The target is the AAA ATPase AAA+ lid domain-containing protein from Archaea, whose sequence here may be one domain of the whole: MPELAARKEIFKIHLEKYKNALKEDIQTLTERLSNKTEDFSGADIESVCREATMAGMREFLGTMEGKEPEKLEGVKFVEYEDFIDAIQEVEEKKERFEEGKRRSEQLAYL
The starting binder was a nanobody, numbered like the target straight along the chain shown: EVQLVESGGGLVQAGGSLRLSCAASGFTSISTLTTWYRQAPGKEREWVAAIYDDGKTNYADSVKGRFTISRDNSKNTVYLQMNSLKPEDTAVYYCNVLTIDPSLPPRSYWGQGTQVTVSS

The predicted pose of the binder on its target:
């Protein structure tokens, strides 16, 4: 599992491709998210970044139904809360996986 | 060189059907929303239907149950199947694609439009 400094670099790498859509600057966001993702793998961090960005985009696009799309210049739509929600989703998936692994190990002793 | 090409418009009698296509090329981003709009002479442009990158769809009330939007990702093409056409559906139909690009703000792109004429 990557340590805090490594998690910061992994977040920076994955957030870079979305930087123009982020409401927070990439360095501040990287710091905040790294502190909340102890025990996350590089793959977990990638999932957080992708899921948060997609959620923010869907929320923003939902607000644009029936409106002129030419007013999109300079819009930033990925919020910190999108990342917090994505972190929770990944934590829930990790917990379900660990429960399934424990159950399988228990069955092997029967 | 992002390019959107609408096709499939034409003249059809009321009650008939047409399928419009919006073929996209040159995009560097996959996170997109494709929206069909229409504009009748002397009227404001009207939102018709949208399809999101995850396949979710939405429709204007005036076309629900008659129009179906769909996507073929292998051809990078979005379709608008229009059934039970009415003279009120007569308009130029435009597709719009909204994309995310990490090096640019969100961008939208328009096609040239395709004429749909529904006769009585």
């Amino acid at each position: 599992m990557p340590e805090l400094a490594a998690r910061k670099e992994i977040f920076k790498i994955h957030l870079e491709k979305y930087k123009n859509a982020l409401k927070e600057d990439i360095q501040t966001l990287t710091e905040r998210l790294s502190n909340k993702t102890e025990d996350f793998s590089g793959a977990d961090i990638e999932s957080v970044c992708r899921e948060a960005t997609m959620a923010g985009m869907r929320e923003f696009l939902g607000t644009m139904e029936g409106k002129e799309p030419e007013k999109l210049e300079g819009v930033k739509f990925v919020e910190y809360e999108d990342f917090i929600d994505a972190i929770q989703e990944v934590e829930e998936k990790k917990e379900r996986f660990e429960e399934g692994k424990r159950r399988s190990e228990q069955l092997a002793y029967l | 060189e992002v390019q959107l090409v609408e096709s499939g418009g034409g003249l059809v009698q009321a009650g008939g059907s047409l399928r419009l296509s919006c073929a996209a090329s040159g995009f560097t981003s996959i996170s997109t929303l494709t929206t069909w709009y229409r504009q009748a002479p002397g009227k404001e442009r009207e939102w018709v239907a949208a399809i999101y990158d995850d396949g979710k769809t939405n429709y204007a009330d005036s076309v629900k149950g008659r129009f179906t939007i769909s996507r073929d990702n292998s051809k990078n093409t979005v379709y608008l199947q229009m059934n039970s056409l009415k003279p009120e559906d007569t308009a130029v139909y435009y597709c719009n694609v909204l994309t995310i690009d990490p090096s640019l703000p969100p961008r939208s792109y328009w096609g040239q439009g395709t004429q749909v004429t529904v006769s009585s």
The structures and binding outcomes described here were all computed by models; none was measured at the bench.

The first variant carried p.Asp53Ser, in the binder's second CDR loop. The starting design had no reliably placed pose, so nothing definite could be said about what Asp53 touched. Assessed p.Asp53Ser; the binder was predicted to perform like the baseline, which stayed as it was. Ser53 settled on no lasting partner in the target. The change removed a negative charge and shortened the side chain, and without a steady contact before or after, the level result was unsurprising.

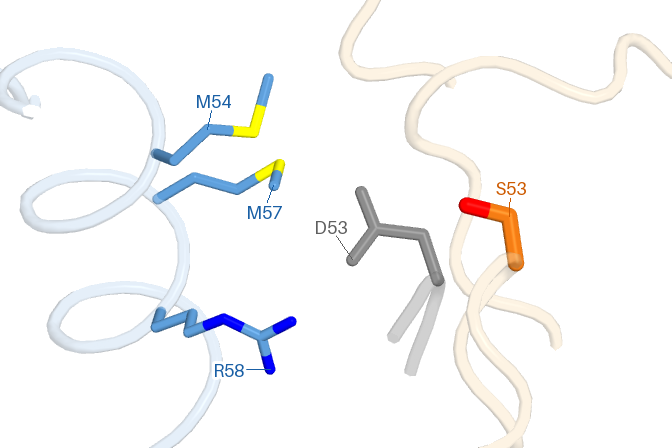
Close-up of p.Asp53Ser near target residues Met54, Met57 and Arg58, with the old side chain in gray, the new one in orange and the target's residues in blue. The close-ups each come from a single predicted structure, whose polar contacts are dashed; the discussion ignores those that don't recur across predictions.

The next variant tested p.Pro106Trp, in the third CDR loop. Here too, the old residue's contacts could not be read from the starting model. With p.Pro106Trp, predicted binding held steady, and the change was not kept. The model with Trp106 was no more certain about the pose, so there were no contacts from which to judge whether the large aromatic ring suited the site.

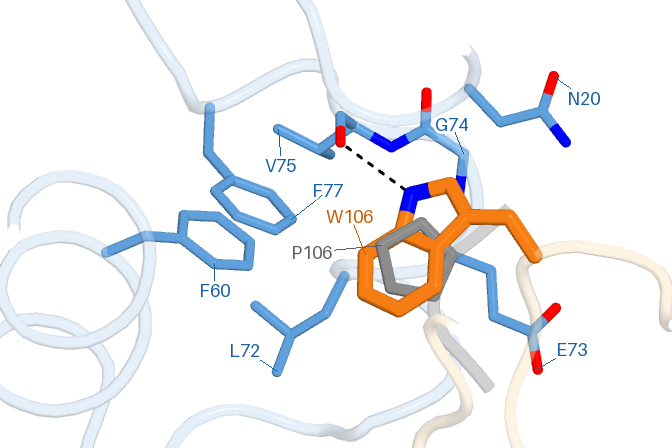
Close-up of p.Pro106Trp near target residues Asn20, Phe60, Leu72, Glu73, Gly74, Val75 and Phe77.

Attention then moved to p.Tyr52Leu, in the second CDR loop, with the contacts of Tyr52 still undefined. Given p.Tyr52Leu, the model would expect binding that was improved, by a plain margin, and Leu52 became part of the baseline. It rested against the target's Met57 and Arg58, on a helix. A likely reason is that a compact, greasy side chain suits the methionine there, though the old pose was too uncertain for a direct comparison.

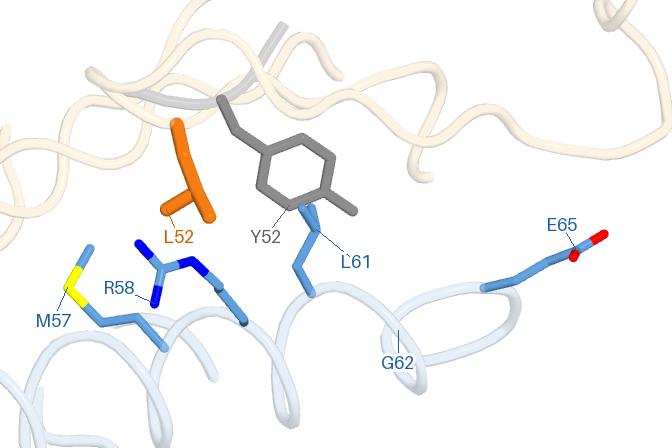
Close-up of p.Tyr52Leu near target residues Met57, Arg58, Leu61, Gly62 and Glu65.

On that baseline, p.Leu98Tyr was tried at the start of the third CDR loop, where Leu98 made only slight contact with the target's Leu72 and Phe77. Assessed p.Leu98Tyr; the binder was predicted to perform like the baseline, and Leu98 was retained. Tyr98 lay against Phe60 and Leu72 and hydrogen-bonded to the backbone of Leu72. Elsewhere, the binder's Ile100 exchanged a contact with Met57 for one with Ala21. The gains at Tyr98 may have been offset by that rearrangement.

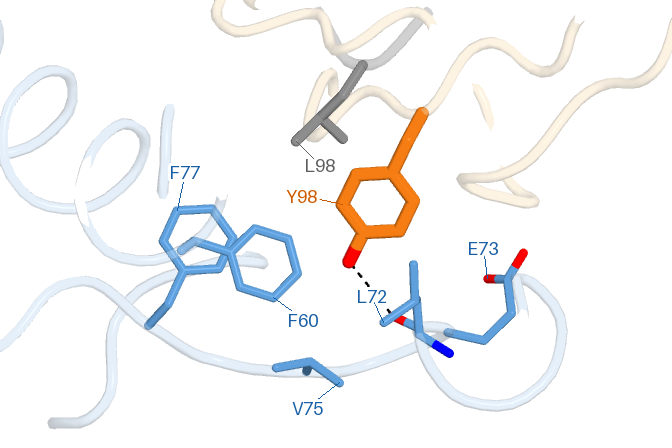
Close-up of p.Leu98Tyr near target residues Phe60, Leu72, Glu73, Val75 and Phe77.

A double variant paired p.Ser31Asn, in the first CDR loop, with p.Leu98Gly. Ser31 had brushed the target's Met54, and Leu98 had its light touch on Leu72 and Phe77. With p.Ser31Asn and p.Leu98Gly, predicted binding weakened plainly, so neither change was kept. Neither new residue had a dependable placement. Glycine has no side chain with which to cover nonpolar neighbors, which may have contributed, but the pairing leaves the share of each change unknown.

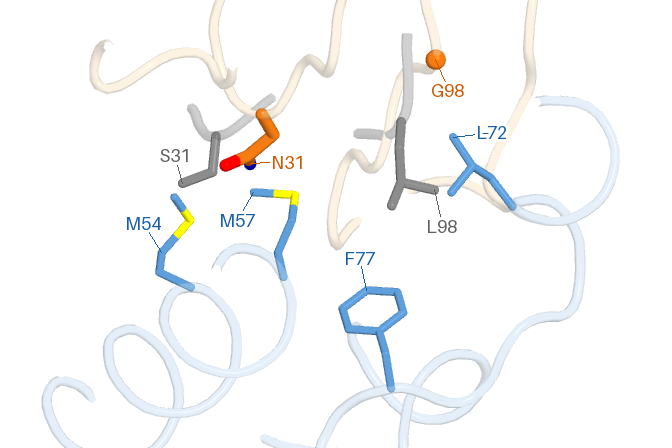
Close-up of p.Ser31Asn and p.Leu98Gly near target residues Met54, Met57, Leu72 and Phe77.

The following variant combined p.Lys56Arg, in the second CDR loop, with p.Pro102Gly, in the third. Lys56 had lain against the target's Arg58, and Pro102 against its Lys17. Given p.Lys56Arg and p.Pro102Gly, the model would expect binding that was unaltered, and the baseline stood. The binder nevertheless sat differently. Arg56 hydrogen-bonded to Tyr18 and Thr53 and packed against Arg50 and Met54, while Gly102 only grazed Glu16, Lys17, Lys19 and Asn20. The binder's Arg45, Ala50 and Leu52 lost contacts with Pro69, Leu61 and Arg58 respectively. Those losses may have balanced the new bonds of Arg56.

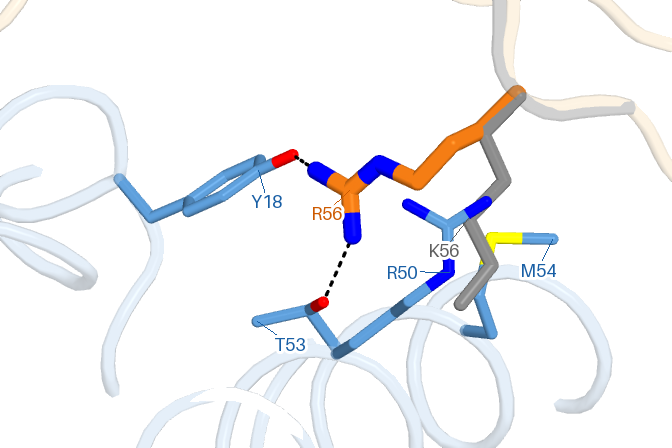
Close-up of p.Lys56Arg, with the old binder laid onto the new pose, near target residues Tyr18, Arg50, Thr53 and Met54.

Another pair was p.Lys56Asn with p.Ser108Thr, the latter late in the third CDR loop. Lys56 again lay against the target's Arg58, and Ser108 against Glu73, in a loop. Assessed p.Lys56Asn and p.Ser108Thr; the binder was predicted to outperform the baseline by a wide margin, and both changes were carried forward. Asn56 kept the contact with Arg58. Thr108 packed on Leu72 and hydrogen-bonded to Glu73 through both its backbone and its side chain. New hydrogen bonds also joined the binder's Tyr37 to the backbone of Lys67, and the backbone of Pro102 to Asn20. Pro106 now rested on Gly74, and the binder's Asp61 no longer sat close to the like-charged Glu65. Removing a positive charge beside Arg58 and adding a methyl group near Leu72 are both plausible contributors, but the two changes were not separated.

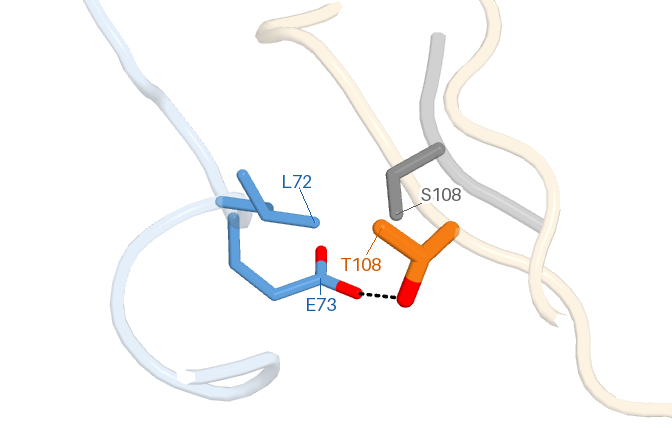
Close-up of p.Ser108Thr near target residues Leu72 and Glu73.

The same position was then tested with p.Thr108His, replacing the residue that packed on Leu72 and bonded to Glu73. With p.Thr108His, predicted binding weakened greatly, and Thr108 stayed. The model could not place His108 with confidence. The bulkier ring probably could not take over threonine's compact combination of a methyl and a hydroxyl group.

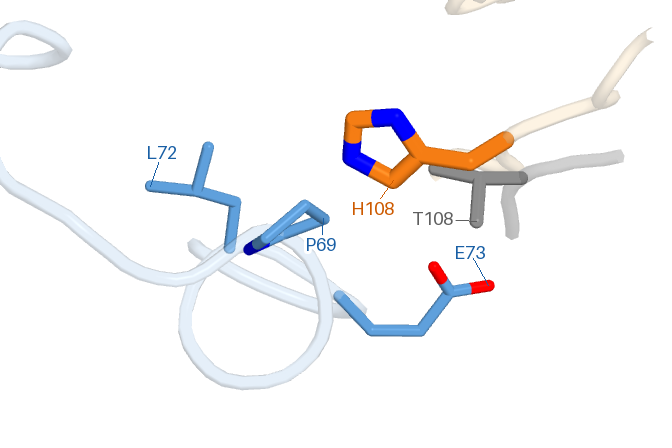
Close-up of p.Thr108His near target residues Pro69, Leu72 and Glu73.

Next came p.Asn56Gln with p.Asn58Lys, both in or beside the second CDR loop. Asn56 packed on the target's Arg58, and Asn58 made faint contact with Leu61. Given p.Asn56Gln and p.Asn58Lys, the model would expect binding that was greatly diminished, and both asparagines were retained. Gln56 still met Arg58, and Lys58 actually gained packing on Leu61. Meanwhile, the binder's Leu33 moved from Leu61 to Met64, and Ala50 lost Leu61. Lys58 may have displaced these smaller nonpolar contacts, though the contacts alone do not account for so large a drop.

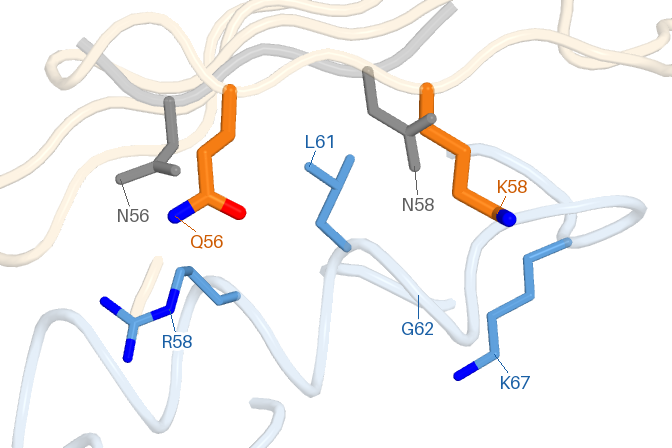
Close-up of p.Asn58Lys and p.Asn56Gln near target residues Arg58, Leu61, Gly62 and Lys67.

A further double variant held p.Leu52Arg and p.Arg107Lys. Leu52 packed on the target's Met54, Met57 and Arg58, while Arg107, in the third CDR loop, barely reached Glu73. Assessed p.Leu52Arg and p.Arg107Lys; the binder was predicted to underperform the baseline by a wide margin, and neither change was adopted. The pose moved. Arg52 packed on Leu61 instead, and Lys107 kept only the same faint contact. The binder's Asp54 lost its salt bridge with Arg58 and its packing on Met54, while Ala50 lost Leu61. New contacts from Asn58 to Glu65, Leu98 to Met64 and Pro102 to Tyr18 did not make up for this. Putting a positive charge where leucine had met methionines and an arginine is the likelier problem, though the pair was not split.

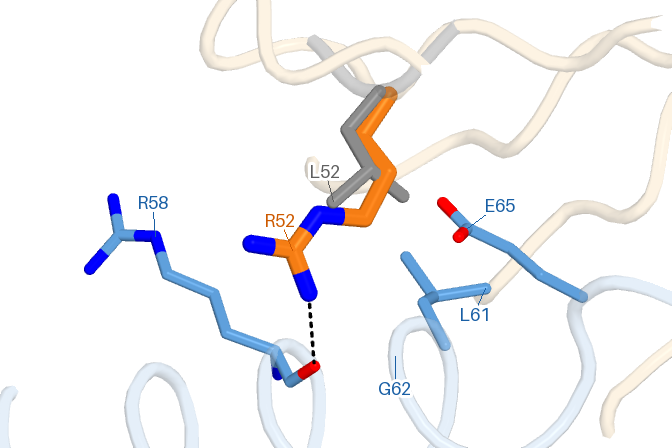
Close-up of p.Leu52Arg, with the old binder laid onto the new pose, near target residues Arg58, Leu61, Gly62 and Glu65.

The subtle change p.Leu33Ile followed, in the first CDR loop, where Leu33 packed on the target's Leu61. With p.Leu33Ile, predicted binding weakened greatly, and leucine was kept. Ile33 touched Met57, Phe60 and Met64 rather than Leu61. The binder's Trp47 and Leu98 gained contacts with Met64 and Phe60, while Ala50 lost Leu61. Both side chains are nonpolar and equal in size, so the branching of isoleucine may have fitted poorly beside Leu61; the contact count itself does not explain the fall.

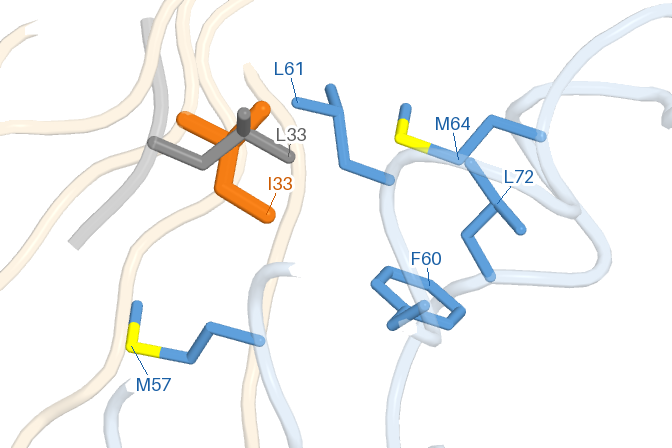
Close-up of p.Leu33Ile near target residues Met57, Phe60, Leu61, Met64 and Leu72.

Then p.Asp54Asn, in the second CDR loop, was joined to p.Ser103Leu, in the third. Asp54 packed on the target's Met54 and formed a salt bridge with Arg58; Ser103 hardly touched Asn20. Given p.Asp54Asn and p.Ser103Leu, the model would expect binding that was plainly diminished, and the baseline was unchanged. Asn54 kept Met54 but lost the salt bridge, and Leu103 gained nothing beyond the same light touch. Tyr37's hydrogen bond to the backbone of Lys67 and Ala50's contact with Leu61 also disappeared. Loss of the negative charge opposite Arg58 is a reasonable explanation, although Leu103 could have contributed.

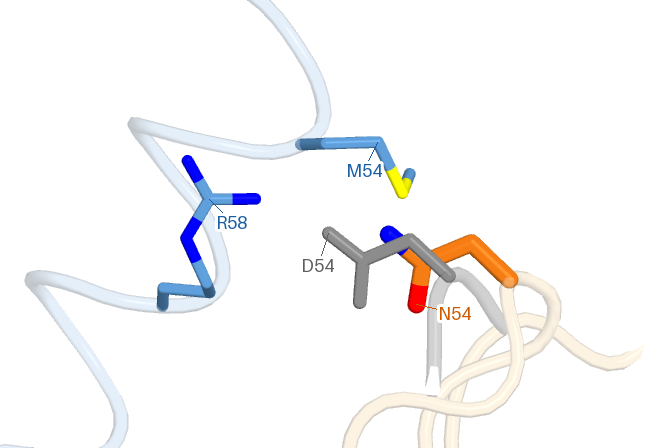
Close-up of p.Asp54Asn near target residues Met54 and Arg58.

The variant after that joined p.Leu98Gly to p.Pro102Ser. Leu98 now packed on the target's Leu72; Pro102 packed on Glu16 and Lys17, and its backbone hydrogen-bonded to Asn20. Assessed p.Leu98Gly and p.Pro102Ser; the binder was predicted to underperform the baseline by a wide margin, so both old residues stayed. Neither replacement was placed with confidence. Losing the nonpolar side chain at 98 may have mattered, but this variant could not separate it from the serine.

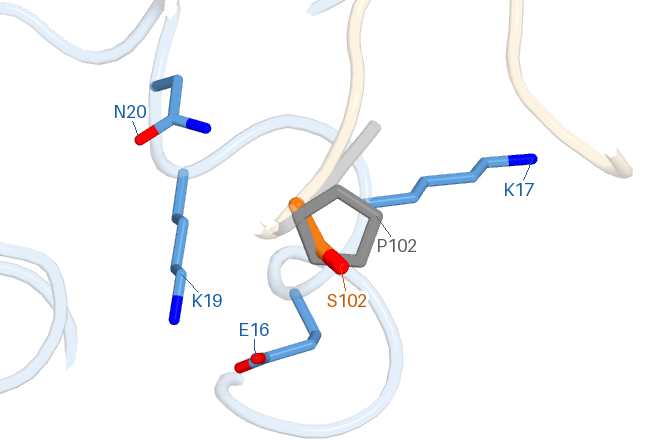
Close-up of p.Pro102Ser near target residues Glu16, Lys17, Lys19 and Asn20.

Serine at 102 returned in a different pairing, p.Thr32Ile with p.Pro102Ser. Thr32, in the first CDR loop, had only skimmed the target's Met57, and Pro102 had the contacts just described. With p.Thr32Ile and p.Pro102Ser, predicted binding improved plainly, and both changes entered the baseline. Ile32 packed on Met57 and Phe77. Ser102 rested on Glu16, and its backbone hydrogen-bonded to Lys19 and Asn20. Swapping a polar side chain for a larger nonpolar one beside Met57 and Phe77 probably helped, but the serine's share remains open.

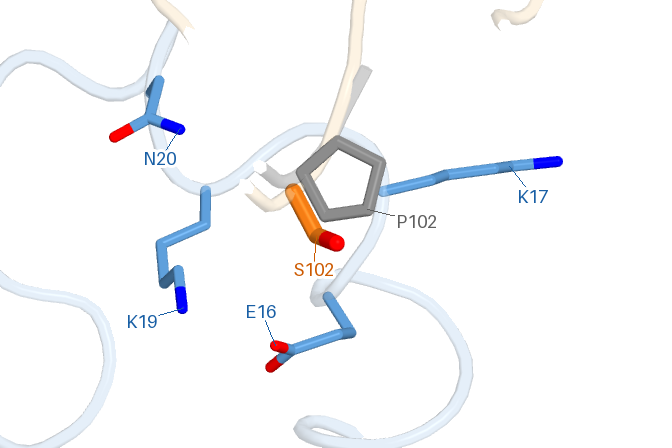
Close-up of p.Pro102Ser near target residues Glu16, Lys17, Lys19 and Asn20.

The change p.Leu98Tyr was tried again on this new baseline, in which Leu98 packed on the target's Met57 and Leu72. Given p.Leu98Tyr, the model would expect binding that was greatly diminished, and leucine remained. Tyr98 kept both contacts and added Phe77, while the binder's Arg107 gained Glu73. However, Ile32 lost Phe77, and the backbone of Ser102 lost its hydrogen bonds to Lys19 and Asn20. The larger tyrosine probably crowded Ile32 away from Phe77, a conflict that could not have arisen in the earlier test, before Ile32 was present.

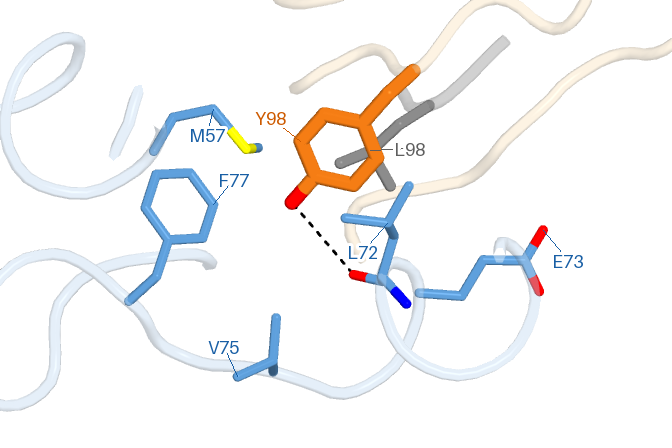
Close-up of p.Leu98Tyr near target residues Met57, Leu72, Glu73, Val75 and Phe77.

At position 103 in the third CDR loop, p.Ser103Asp was tested where serine just grazed the target's Asn20. Assessed p.Ser103Asp; the binder was predicted to perform like the baseline, and serine was kept. Asp103 had the same marginal contact. A side chain so little engaged with the target would be expected to have little influence, even with an added charge.

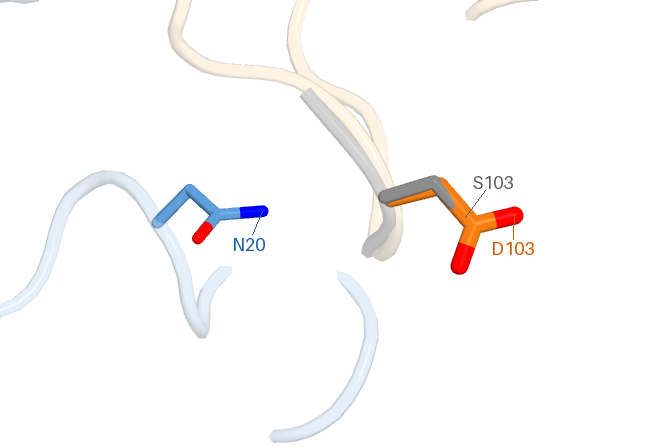
Close-up of p.Ser103Asp near target residue Asn20.

The last variant combined p.Ser31Phe with p.Leu33Ile, both in the first CDR loop. Ser31 had no lasting target contact, and Leu33 packed on Leu61. With p.Ser31Phe and p.Leu33Ile, predicted binding weakened plainly, and neither change was kept. Phe31 found no steady partner, and Ile33 still packed on Leu61. The backbones of the binder's Asp101 and Ser102 lost hydrogen bonds to Asn20 and Lys19 respectively. Those losses may explain part of the decline, but not which change caused them.

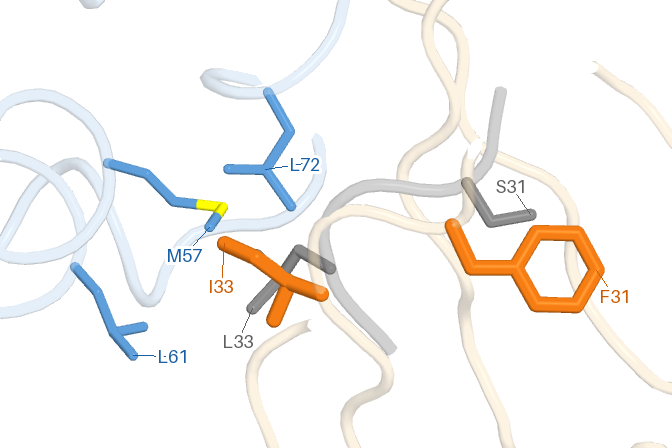
Close-up of p.Leu33Ile and p.Ser31Phe near target residues Met57, Leu61 and Leu72.

The overall best was therefore the variant that introduced Ile32 and Ser102, which also carried Leu52, Asn56 and Thr108. It was predicted to bind far better than the starting design, through an interface modelled with moderate confidence: EVQLVESGGGLVQAGGSLRLSCAASGFTSISILTTWYRQAPGKEREWVAAILDDGNTNYADSVKGRFTISRDNSKNTVYLQMNSLKPEDTAVYYCNVLTIDSSLPPRTYWGQGTQVTVSS

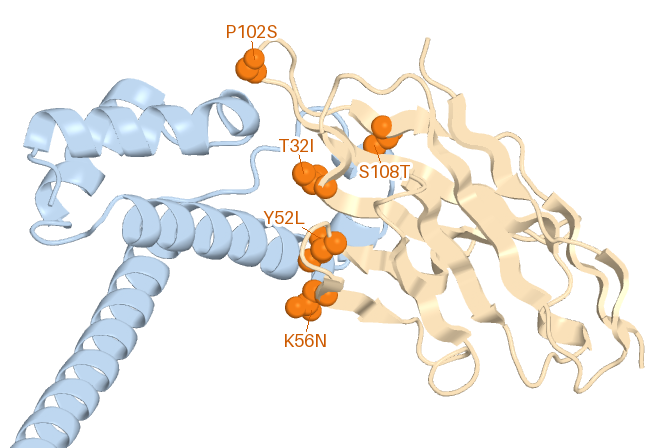
The whole final complex, with the target in pale blue, the binder in pale orange and the side chains that differ from the start as orange spheres.

Taken together, the predictions favor a binder that covers the target's nonpolar helix surface at Met57, Leu61 and Leu72, and nearby Phe77, with fitted aliphatic side chains. Leucine was favored at binder positions 33, 52 and 98, and isoleucine looked promising at 32. Isoleucine at 33 fell short both alone and in a pair, and glycine at 98 did so in two pairs. Tyrosine at 98 was tolerated early but costly once Ile32 was in place, so position 98 is best judged together with its neighbors.

Around that core, polar groups need exact partners. Asp54 is worth keeping opposite the target's Arg58, and a small neutral Asn56 beside it looks preferable to lysine, though both inferences rest on paired changes. Thr108 suits Leu72 and Glu73, where histidine was strongly disfavored. Near Lys19 and Asn20, the backbone of the third CDR loop does much of the work, so changes that disturb its path deserve caution. Ser102 was compatible with the best design, but its own value was never isolated. Positions 53 and 103 appeared forgiving, with the caveat that 53 was tested before the pose was reliable. The predictions advise most clearly against bulk at 108 and, less certainly because other changes came along, against positive charge at 52 or 58.